The chemical problem at this site is how to cover a strip of hydrophobic side chains while accommodating the charges around it. The target is a helix-turn-helix domain-containing protein from Faecalibacillus intestinalis. Helices near its C-terminus present isoleucine, leucine and phenylalanine among acidic and basic residues, and a 94-residue minibinder lies against them. Every structure and binding outcome described here is computed, not measured.

Target sequence: MSDDVRNIFQNNLLKYLKINGKTQTDISRDLNISLTTVSGWYHGINFPRPDKMQLLADYFHVNVEDLIREKNDSSIIESKKEKTIRAIRRASDNMTDEDLDKMIDLLSIAFKEAFNENEK

Starting binder: SPGLSEAERRRRLIRKLKNKAYSRIAKIEAALNELKRLDPANRAKYERELRELRRKRRAIEREESIERLRQFLRELLVMYAEKLWDIVIVRARQ

Computed backbone of the complex, before any changes:
């Protein structure tokens, strides 16, 4: 129903603002939408119409479904994965054989440190 | 190295690149085996990926183009990064 979807959208808006380093004012300025309207979305008072929903999806580089579907921490990490892997693939085109070896080693170290911190 | 023919230098480079590929494959295999342990509900998926990795190893064994071997090495870097991230994701779900 509308209220459930509105709360899901509110939570997703907060998450995507944080991920992208944006504020309500940034959305208002960048998309030419009144700050009152953006504030209503941010505080869970209102829900955007389909045209505004598509503008937000484009702004955050996601699909409309990503804004109205419930997210958990795993979904956020999966989004970071895809961005990171794309960056690595692009960078690898310009790396020497030695740079690739260093990247393999750095990845191995980062993985070990994440596990060791969690196991304390 | 002084004294080596061009053909000998090429053969040494190809061997070096293949050995790097085998090392990266071993790292990816270790990550997939860890995923099977952490995420047994998806064991069949990880086993399919291991079979695909074995096919890629056989293609690398037969490869003689330096440029194609370097392409394989870049692909293996990306695959390794993907599997390490998958471990992070599986851990976050627990």
């Amino acid at each position: 129903m509308s209220d459930d979807v509105r709360n899901i959208f509110q939570n997703n808006l907060l998450k995507y603002l944080k991920i992208n380093g944006k504020t309500q004012t940034d959305i208002s300025r960048d998309l030419n939408i009144s700050l009152t309207t953006v504030s209503g979305w941010y505080h869970g008072i209102n829900f955007p119409r389909p045209d505004k929903m598509q503008l937000l999806a484009d702004y955050f580089h996601v699909n409309v479904e990503d804004l109205i579907r419930e997210k958990n921490d795993s979904s956020i990490i999966e989004s970071k994965k895809e961005k990171t892997i794309r960056a690595i693939r692009r960078a690898s085109d310009n790396m020497t054989d030695e740079d690739l070896d260093k990247m393999i080693d750095l990845l191995s170290i980062a993985f070990k440190e994440a596990f060791n911190e969690n196991e304390k | 190295s002084p004294g080596l023919s061009e053909a000998e230098r090429r053969r040494r480079l190809i061997r070096k690149l293949k050995n790097k590929a085998y090392s990266r494959i071993a790292k990816i295999e270790a990550a997939l085996n860890e995923l099977k342990r952490l995420d047994p509900a998806n064991r069949a998926k990880y086993e399919r990926e291991l079979r695909e990795l074995r096919r890629k190893r056989r293609a690398i064994e037969r490869e003689e183009s330096i440029e194609r071997l370097r392409q394989f090495l870049r692909e293996l870097l990306v695959m390794y990064a993907e599997k390490l991230w998958d471990i992070v994701i599986v851990r976050a779900r627990q």

The binder's third helix supplies most of the contact, with help from its first. Each variant is built on the incumbent, the best design so far, and compared with it. Residues belong to the binder unless marked as the target's.

The first variant combines L77F, Y80F, I87V and R91M. L77 sits against target I88, M103 and I104, while Y80 lies on target I104 and L107 and hydrogen-bonds to target S108. Both I87 and R91 touch target F115. Flag on this set: a large predicted affinity loss. No reliable bound arrangement emerges. Crowding at position 77 or the missing hydroxyl at 80 could be responsible, but the substitutions cannot be separated. The starting design remains the incumbent.

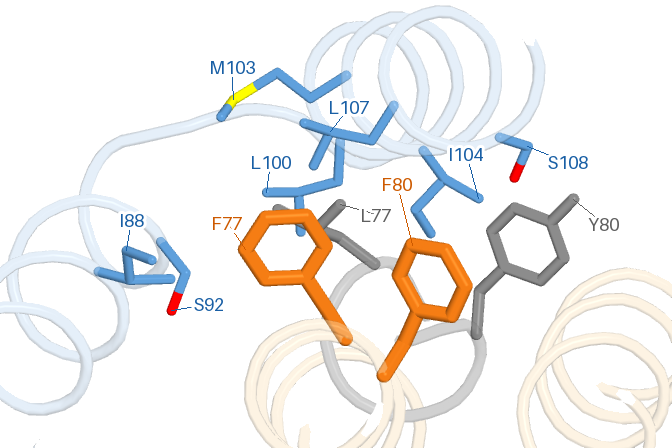
L77F and Y80F near target I88, M103, I104, L107 and S108, with old side chains gray, new ones orange and target residues blue. The close-ups each come from a single predicted structure, whose polar contacts are dashed; a bond that most other predictions lack is treated as absent in the text.

A26R changes a first-helix alanine that has no steady contact with the target. With A26R, predicted binding comes out stronger than for the incumbent. The arginine makes no steady contact either, although nearby R24 now reaches target L100. The effect may be indirect, since the contacts at position 26 do not explain it. A26R is carried forward.

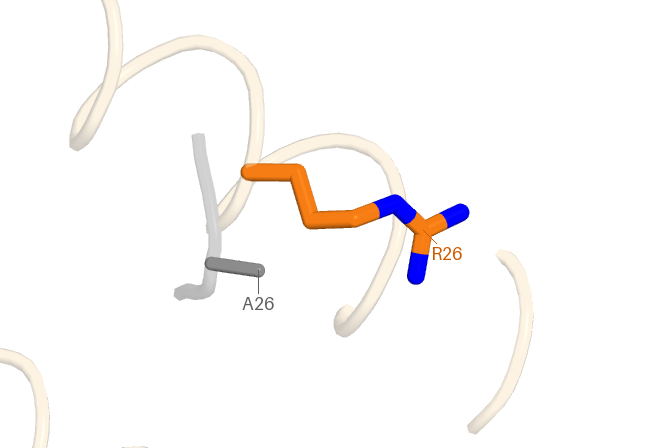
A26R, with no target residue close enough to be drawn.

Y80I replaces the tyrosine that spans target I104, L107 and S108. One would expect this variant to bind far more weakly than the incumbent. Isoleucine keeps only target I104. A81 and L84 also lose target L107, and R24 loses target L100. A short, branched side chain apparently cannot match the ring's reach or support the packing around it, and it has no way to hydrogen-bond. Y80 stays.

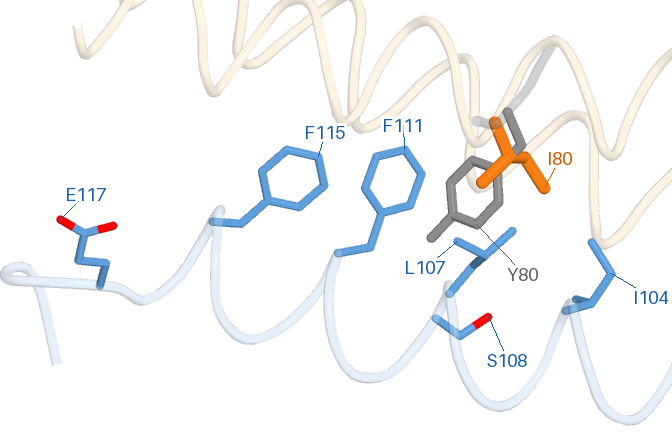
Y80I with target I104, L107, S108 and F111.

R70S alters a third-helix arginine that rests against target D97 and forms a salt bridge with it. In the R70S variant, the modelled bond with the target is much weaker than in the incumbent. Serine only grazes the aspartate, and farther along the helix Y80 and A81 lose target L107. The long, charged side chain probably holds this end of the helix in place, so it is retained.

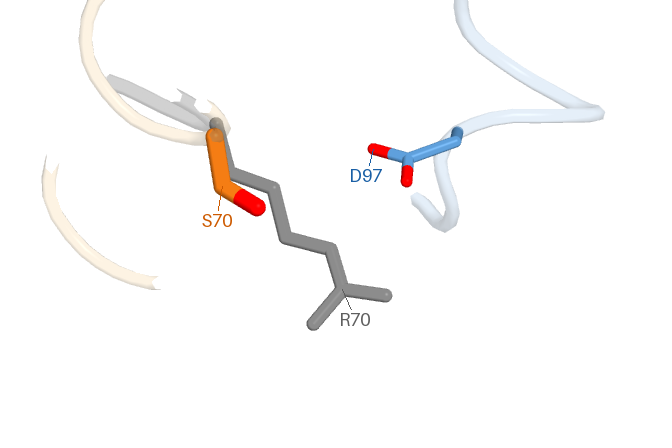
R70S beside target D97.

R74P falls one turn along, where arginine lies against target S92 and L100. The complex bearing R74P is predicted to be far looser than the incumbent's. Proline keeps target L100 but not S92. L73 picks up target D97, while R70 stops packing on it and Y80 and A81 lose target L107. Proline lacks the backbone NH that a helix needs, so distortion may add to the cost of a shorter side chain. The substitution is dropped.

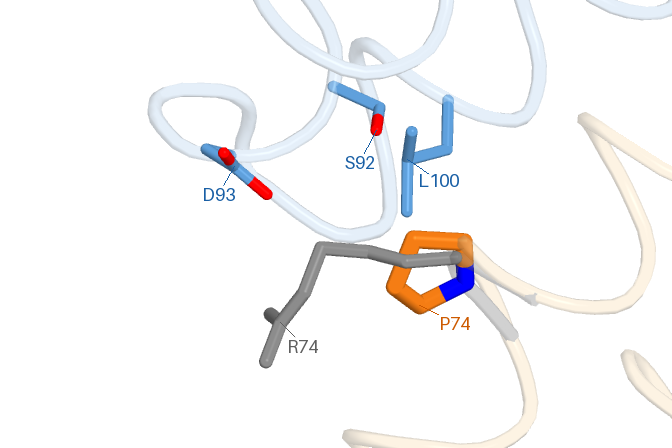
R74P with target S92, D93 and L100.

R24Y changes a first-helix arginine that touches target L100 and I104 and forms a salt bridge with target D101. The substitution seems, in the prediction, to enhance affinity. Tyrosine keeps both hydrophobic contacts and hydrogen-bonds to the side chain and backbone of target D101. L73 also gains target L100, and L77 gains target M95. A ring with a polar tip plausibly suits this boundary between hydrophobic and acidic surface, enough to offset the lost ion pair. R24Y joins the incumbent.

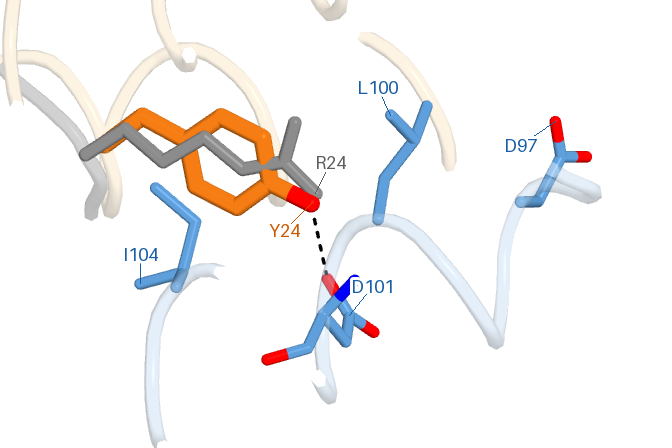
R24Y among target D97, L100, D101 and I104.

The next variant brings together L13F, E34K, E82Q and W85F. In the first helix, L13 grazes target D97 and E34 has no steady partner. In the third, E82 lies on target K81 and I85 and pairs with target R89, while W85 covers target I77, K80, K81, T84 and F111. Flag on this set: a predicted affinity gain.

K34 now rests on target F115, hydrogen-bonds to its backbone and forms a salt bridge with target E119. F13 still only brushes the target, Q82 keeps its packing without the salt bridge, and F85 retains target K81, T84 and F111. Packing is lost between R70 and target D97, L77 and target M95, and R91 and target F115. Reversing a charge beside the target's acidic tail is an attractive explanation, but no variant isolates it. All four substitutions are carried forward.

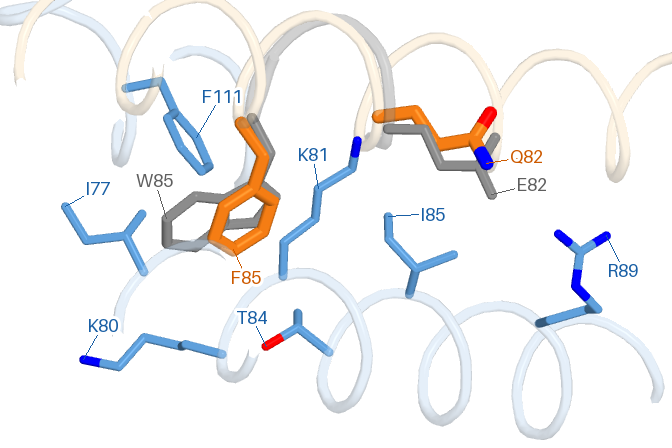
W85F and E82Q with target I77, K81, T84, I85, R89 and F111.

L38V, L84G, F85W and A92V are made together. L38 and A92 lightly touch target E119 and I77, respectively. L84 sits on target L107 and F111, and F85 on target K81, T84 and F111. With these substitutions, computed binding comes out weaker than for the incumbent.

Tryptophan covers more surface, V92 meets target D73 and I77, and R93 gains a hydrogen bond to target S74. However, V38 has no steady contact, G84 hardly reaches the target, and R91 lets go of target A114. Glycine may leave a gap over the hydrophobic strip and loosen the helix, though its share of the loss is unknown. The set is discarded.

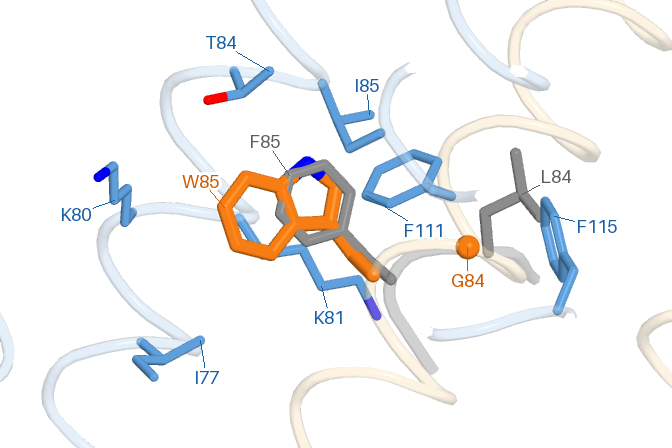
F85W and L84G with target I77, K81, T84, F111 and F115.

Another variant combines F13V, R74K, Y80R and R93K. F13 skims target D97, R74 lies on target S92 and L100, Y80 spans target I104, L107 and S108, and R93 pairs with target E78. One would expect this variant to bind more weakly than the incumbent.

V13 has no steady contact, while K74 preserves the arginine's packing. R80 keeps target I104 and the hydrogen bond to target S108 and adds a salt bridge to target E117, but it loses target L107. K93 gives up its salt bridge and only brushes target S74. The new ion pair may not repay these losses, and the incumbent is unchanged.

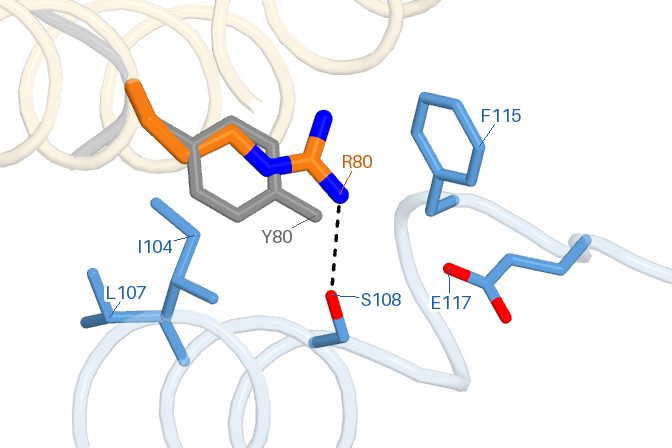
Y80R with target I104, L107, S108 and E117, the old binder laid onto the new pose.

Y24L, K27M, R70K and R91V come next. Y24 hydrogen-bonds to target D101 and covers target L100 and I104, and K27 also touches that isoleucine. R70 pairs with target D97. R91 lies on target A114, hydrogen-bonds to its backbone and pairs with target E117. In this variant, the predicted bond with the target is far weaker than in the incumbent. The binder finds no dependable placement. Removing polar groups at 24 and 91, in separate parts of the interface, could contribute, but no single cause is established. None of these is kept.

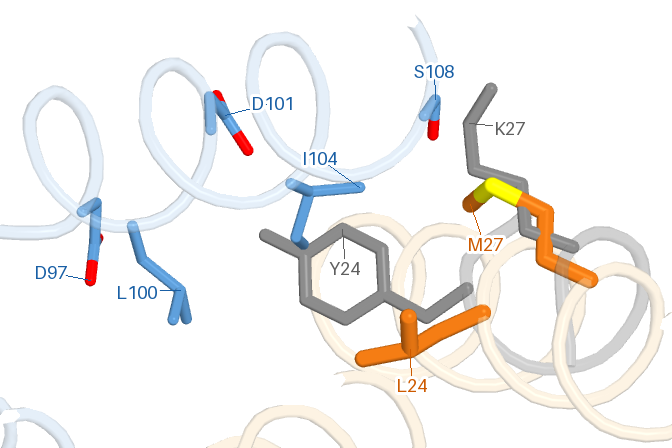
Y24L and K27M near target L100, D101, I104 and S108.

D86N neutralizes a third-helix aspartate that forms a salt bridge with target K81. The predicted complex is about as tight as the incumbent's. Asparagine hydrogen-bonds to the same lysine, suggesting that a neutral acceptor can stand in for the charge. With no clear gain, D86 stays.

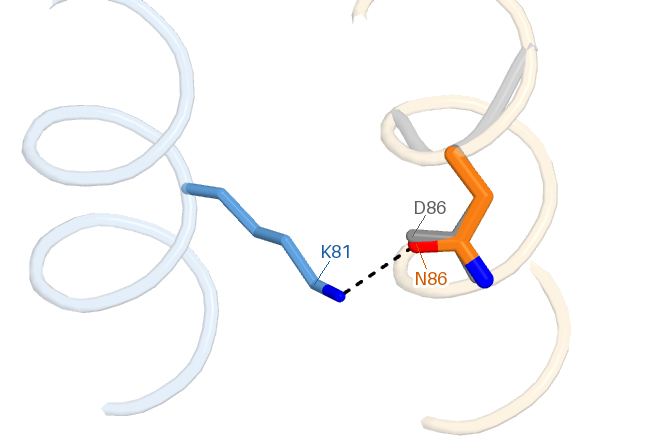
D86N beside target K81.

Y80H puts a smaller, more polar ring where tyrosine contacts target I104, L107 and S108. Y80H seems to diminish computed affinity. Histidine holds target I104 but loses both the leucine contact and the hydrogen bond to the serine. It fares less badly than isoleucine did against an earlier incumbent, yet it probably lacks the length to span this patch. Tyrosine is retained.

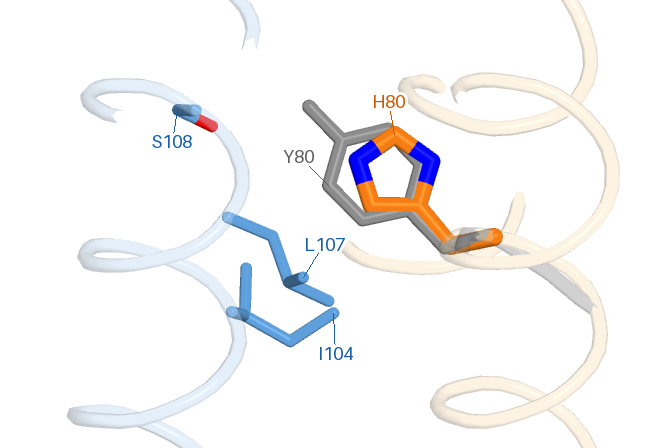
Y80H with target I104, L107 and S108.

A31W, L73M, V78F and R91L are tried as a group. A31 grazes target F115, L73 rests on target L100, V78 touches target R89, and R91 engages target A114 and E117. Flag on this group: a large predicted affinity loss. No credible docking is obtained. Large rings at 31 and 78 might crowd the interface, and leucine cannot make the arginine's polar interactions, but these remain guesses. The incumbent stands.

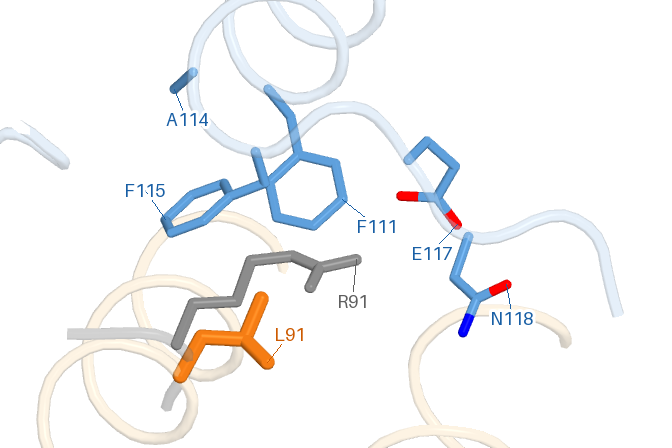
R91L near target F111, A114, F115 and E117.

F13K changes the first-helix phenylalanine that only skims target D97. With F13K, modelled binding comes out about equal to the incumbent's. Lysine forms a salt bridge with the aspartate, which already pairs with R70. A further ion pair at a probably exposed edge may do little more than repay the cost of displacing water. F13 stays, although its ring appears dispensable.

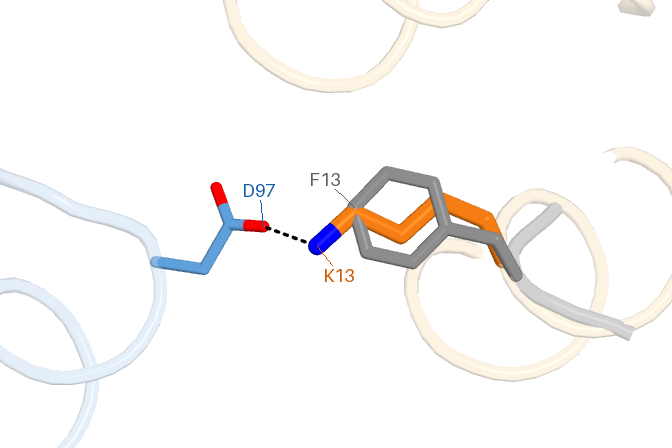
F13K beside target D97.

V78Q, F85D, I87G and R91K all fall in the third helix. V78 touches target R89, F85 covers target K81, T84 and F111, I87 lies on target A114 and F115, and R91 engages target A114 and E117. One would expect this variant to bind far more weakly than the incumbent. Its position on the target is unresolved. Aspartate and glycine strip away hydrophobic surface facing the target's phenylalanines, a plausible but unisolated cause. The set is not carried forward.

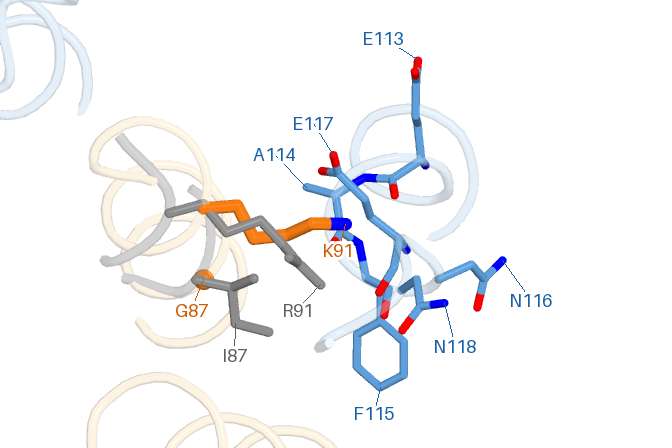
R91K and I87G near target A114, F115 and E117, the variant laid onto the earlier design's pose.

K27T, R74S, Q82Y and L84F shorten two side chains and enlarge two others. K27 touches target I104, R74 meets target S92 and L100, Q82 lies on target K81 and I85, and L84 sits on target L107 and F111. In this variant, the computed bond with the target is much weaker than in the incumbent. There is no trustworthy complex to inspect. Lost reach at 27 and 74, or excess bulk at 82 and 84, could each spoil the fit. The incumbent is kept.

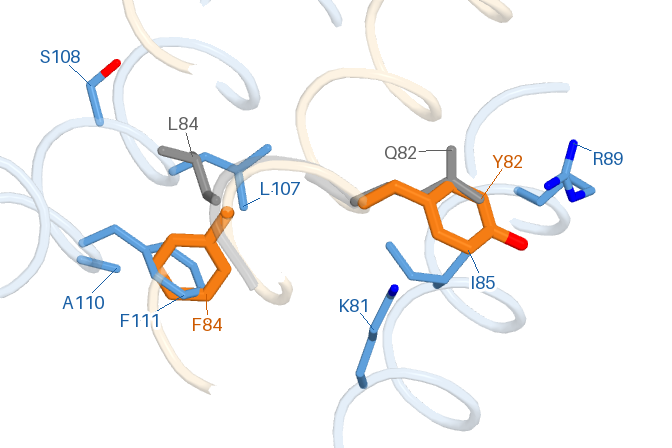
Q82Y and L84F near target K81, I85, L107 and F111, the variant laid onto the earlier design's pose.

A30D adds a charge where a first-helix alanine brushes target F115. The complex bearing A30D is likely no different in predicted strength from the incumbent's. Aspartate touches the ring just as lightly, and R74 gains a hydrogen bond to the backbone of target S92. Position 30 may be peripheral enough for the charge to remain in water. A30 stays.

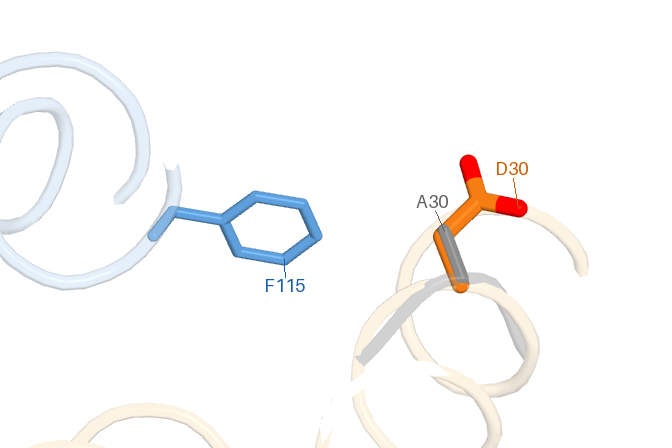
A30D beside target F115.

Y80D places a short acid where tyrosine covers target I104 and L107 and hydrogen-bonds to target S108. The substitution seems to diminish predicted affinity sharply. No convincing binding arrangement remains. Aspartate would remove the ring and set a charge against hydrophobic surface, which fits the other losses seen when this tyrosine is replaced. It is discarded.

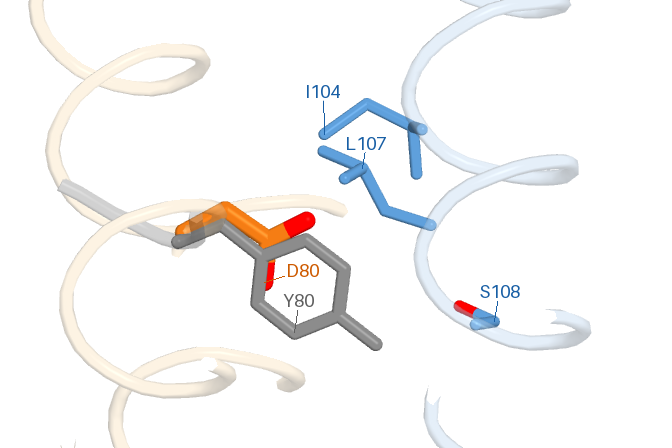
Y80D near target I104, L107 and S108, the variant laid onto the earlier design's pose.

D86K reverses the charge of the aspartate paired with target K81. Flag on D86K: a predicted affinity loss. The new lysine makes no steady contact. Since asparagine is tolerated here, the likely problem is the absence of any acceptor for the target's lysine, perhaps compounded by repulsion between like charges. D86 is retained.

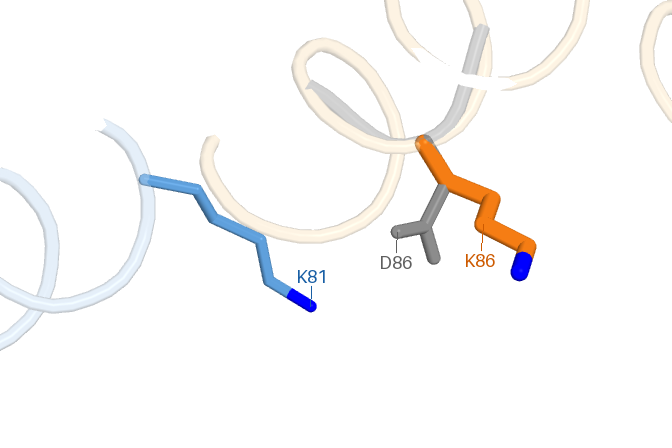
D86K near target K81.

The best design overall carries A26R, R24Y and the group L13F, E34K, E82Q and W85F. It is predicted to bind far better than the starting design, and its interface is modelled with confidence.

Final binder: SPGLSEAERRRRFIRKLKNKAYSYIRKIEAALNKLKRLDPANRAKYERELRELRRKRRAIEREESIERLRQFLRELLVMYAQKLFDIVIVRARQ

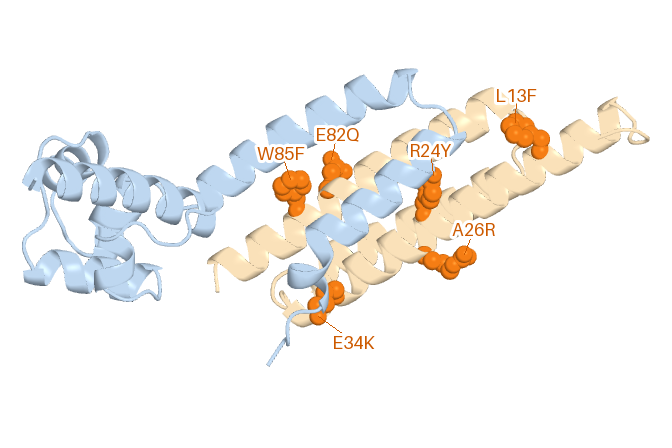
The whole final complex, with the target pale blue, the binder pale orange and side chains that differ from the start as orange spheres.

For this target, the predictions favor a continuous hydrophobic face along the binder's third helix. L77 covers target I88, M103 and I104, A81 and L84 meet target L107, and F85, I87 and V88 extend the face over target F111 and F115. These assignments rest on contacts and combined substitutions. The evidence is firmer for tyrosine at 80, which joins packing on target I104 and L107 to a hydrogen bond with target S108, and for tyrosine at 24, where target L100 and I104 border target D101.

Around that face, the predictions favor arginine at 70 for target D97, a long, helix-compatible side chain at 74, and an acid or neutral acceptor at 86 for target K81. Arginine at 26 helps for reasons the contacts do not reveal. K34, R37 and R91 complement the target's acidic tail at E117 and E119, though none is tested alone. Positions 13 and 30 tolerate the charges tried, without benefit. The changes to avoid are a smaller or charged residue at 80, serine at 70, proline at 74 and a positive charge at 86. With less certainty, the predictions also argue against glycine in the hydrophobic face and larger rings at its closely packed positions.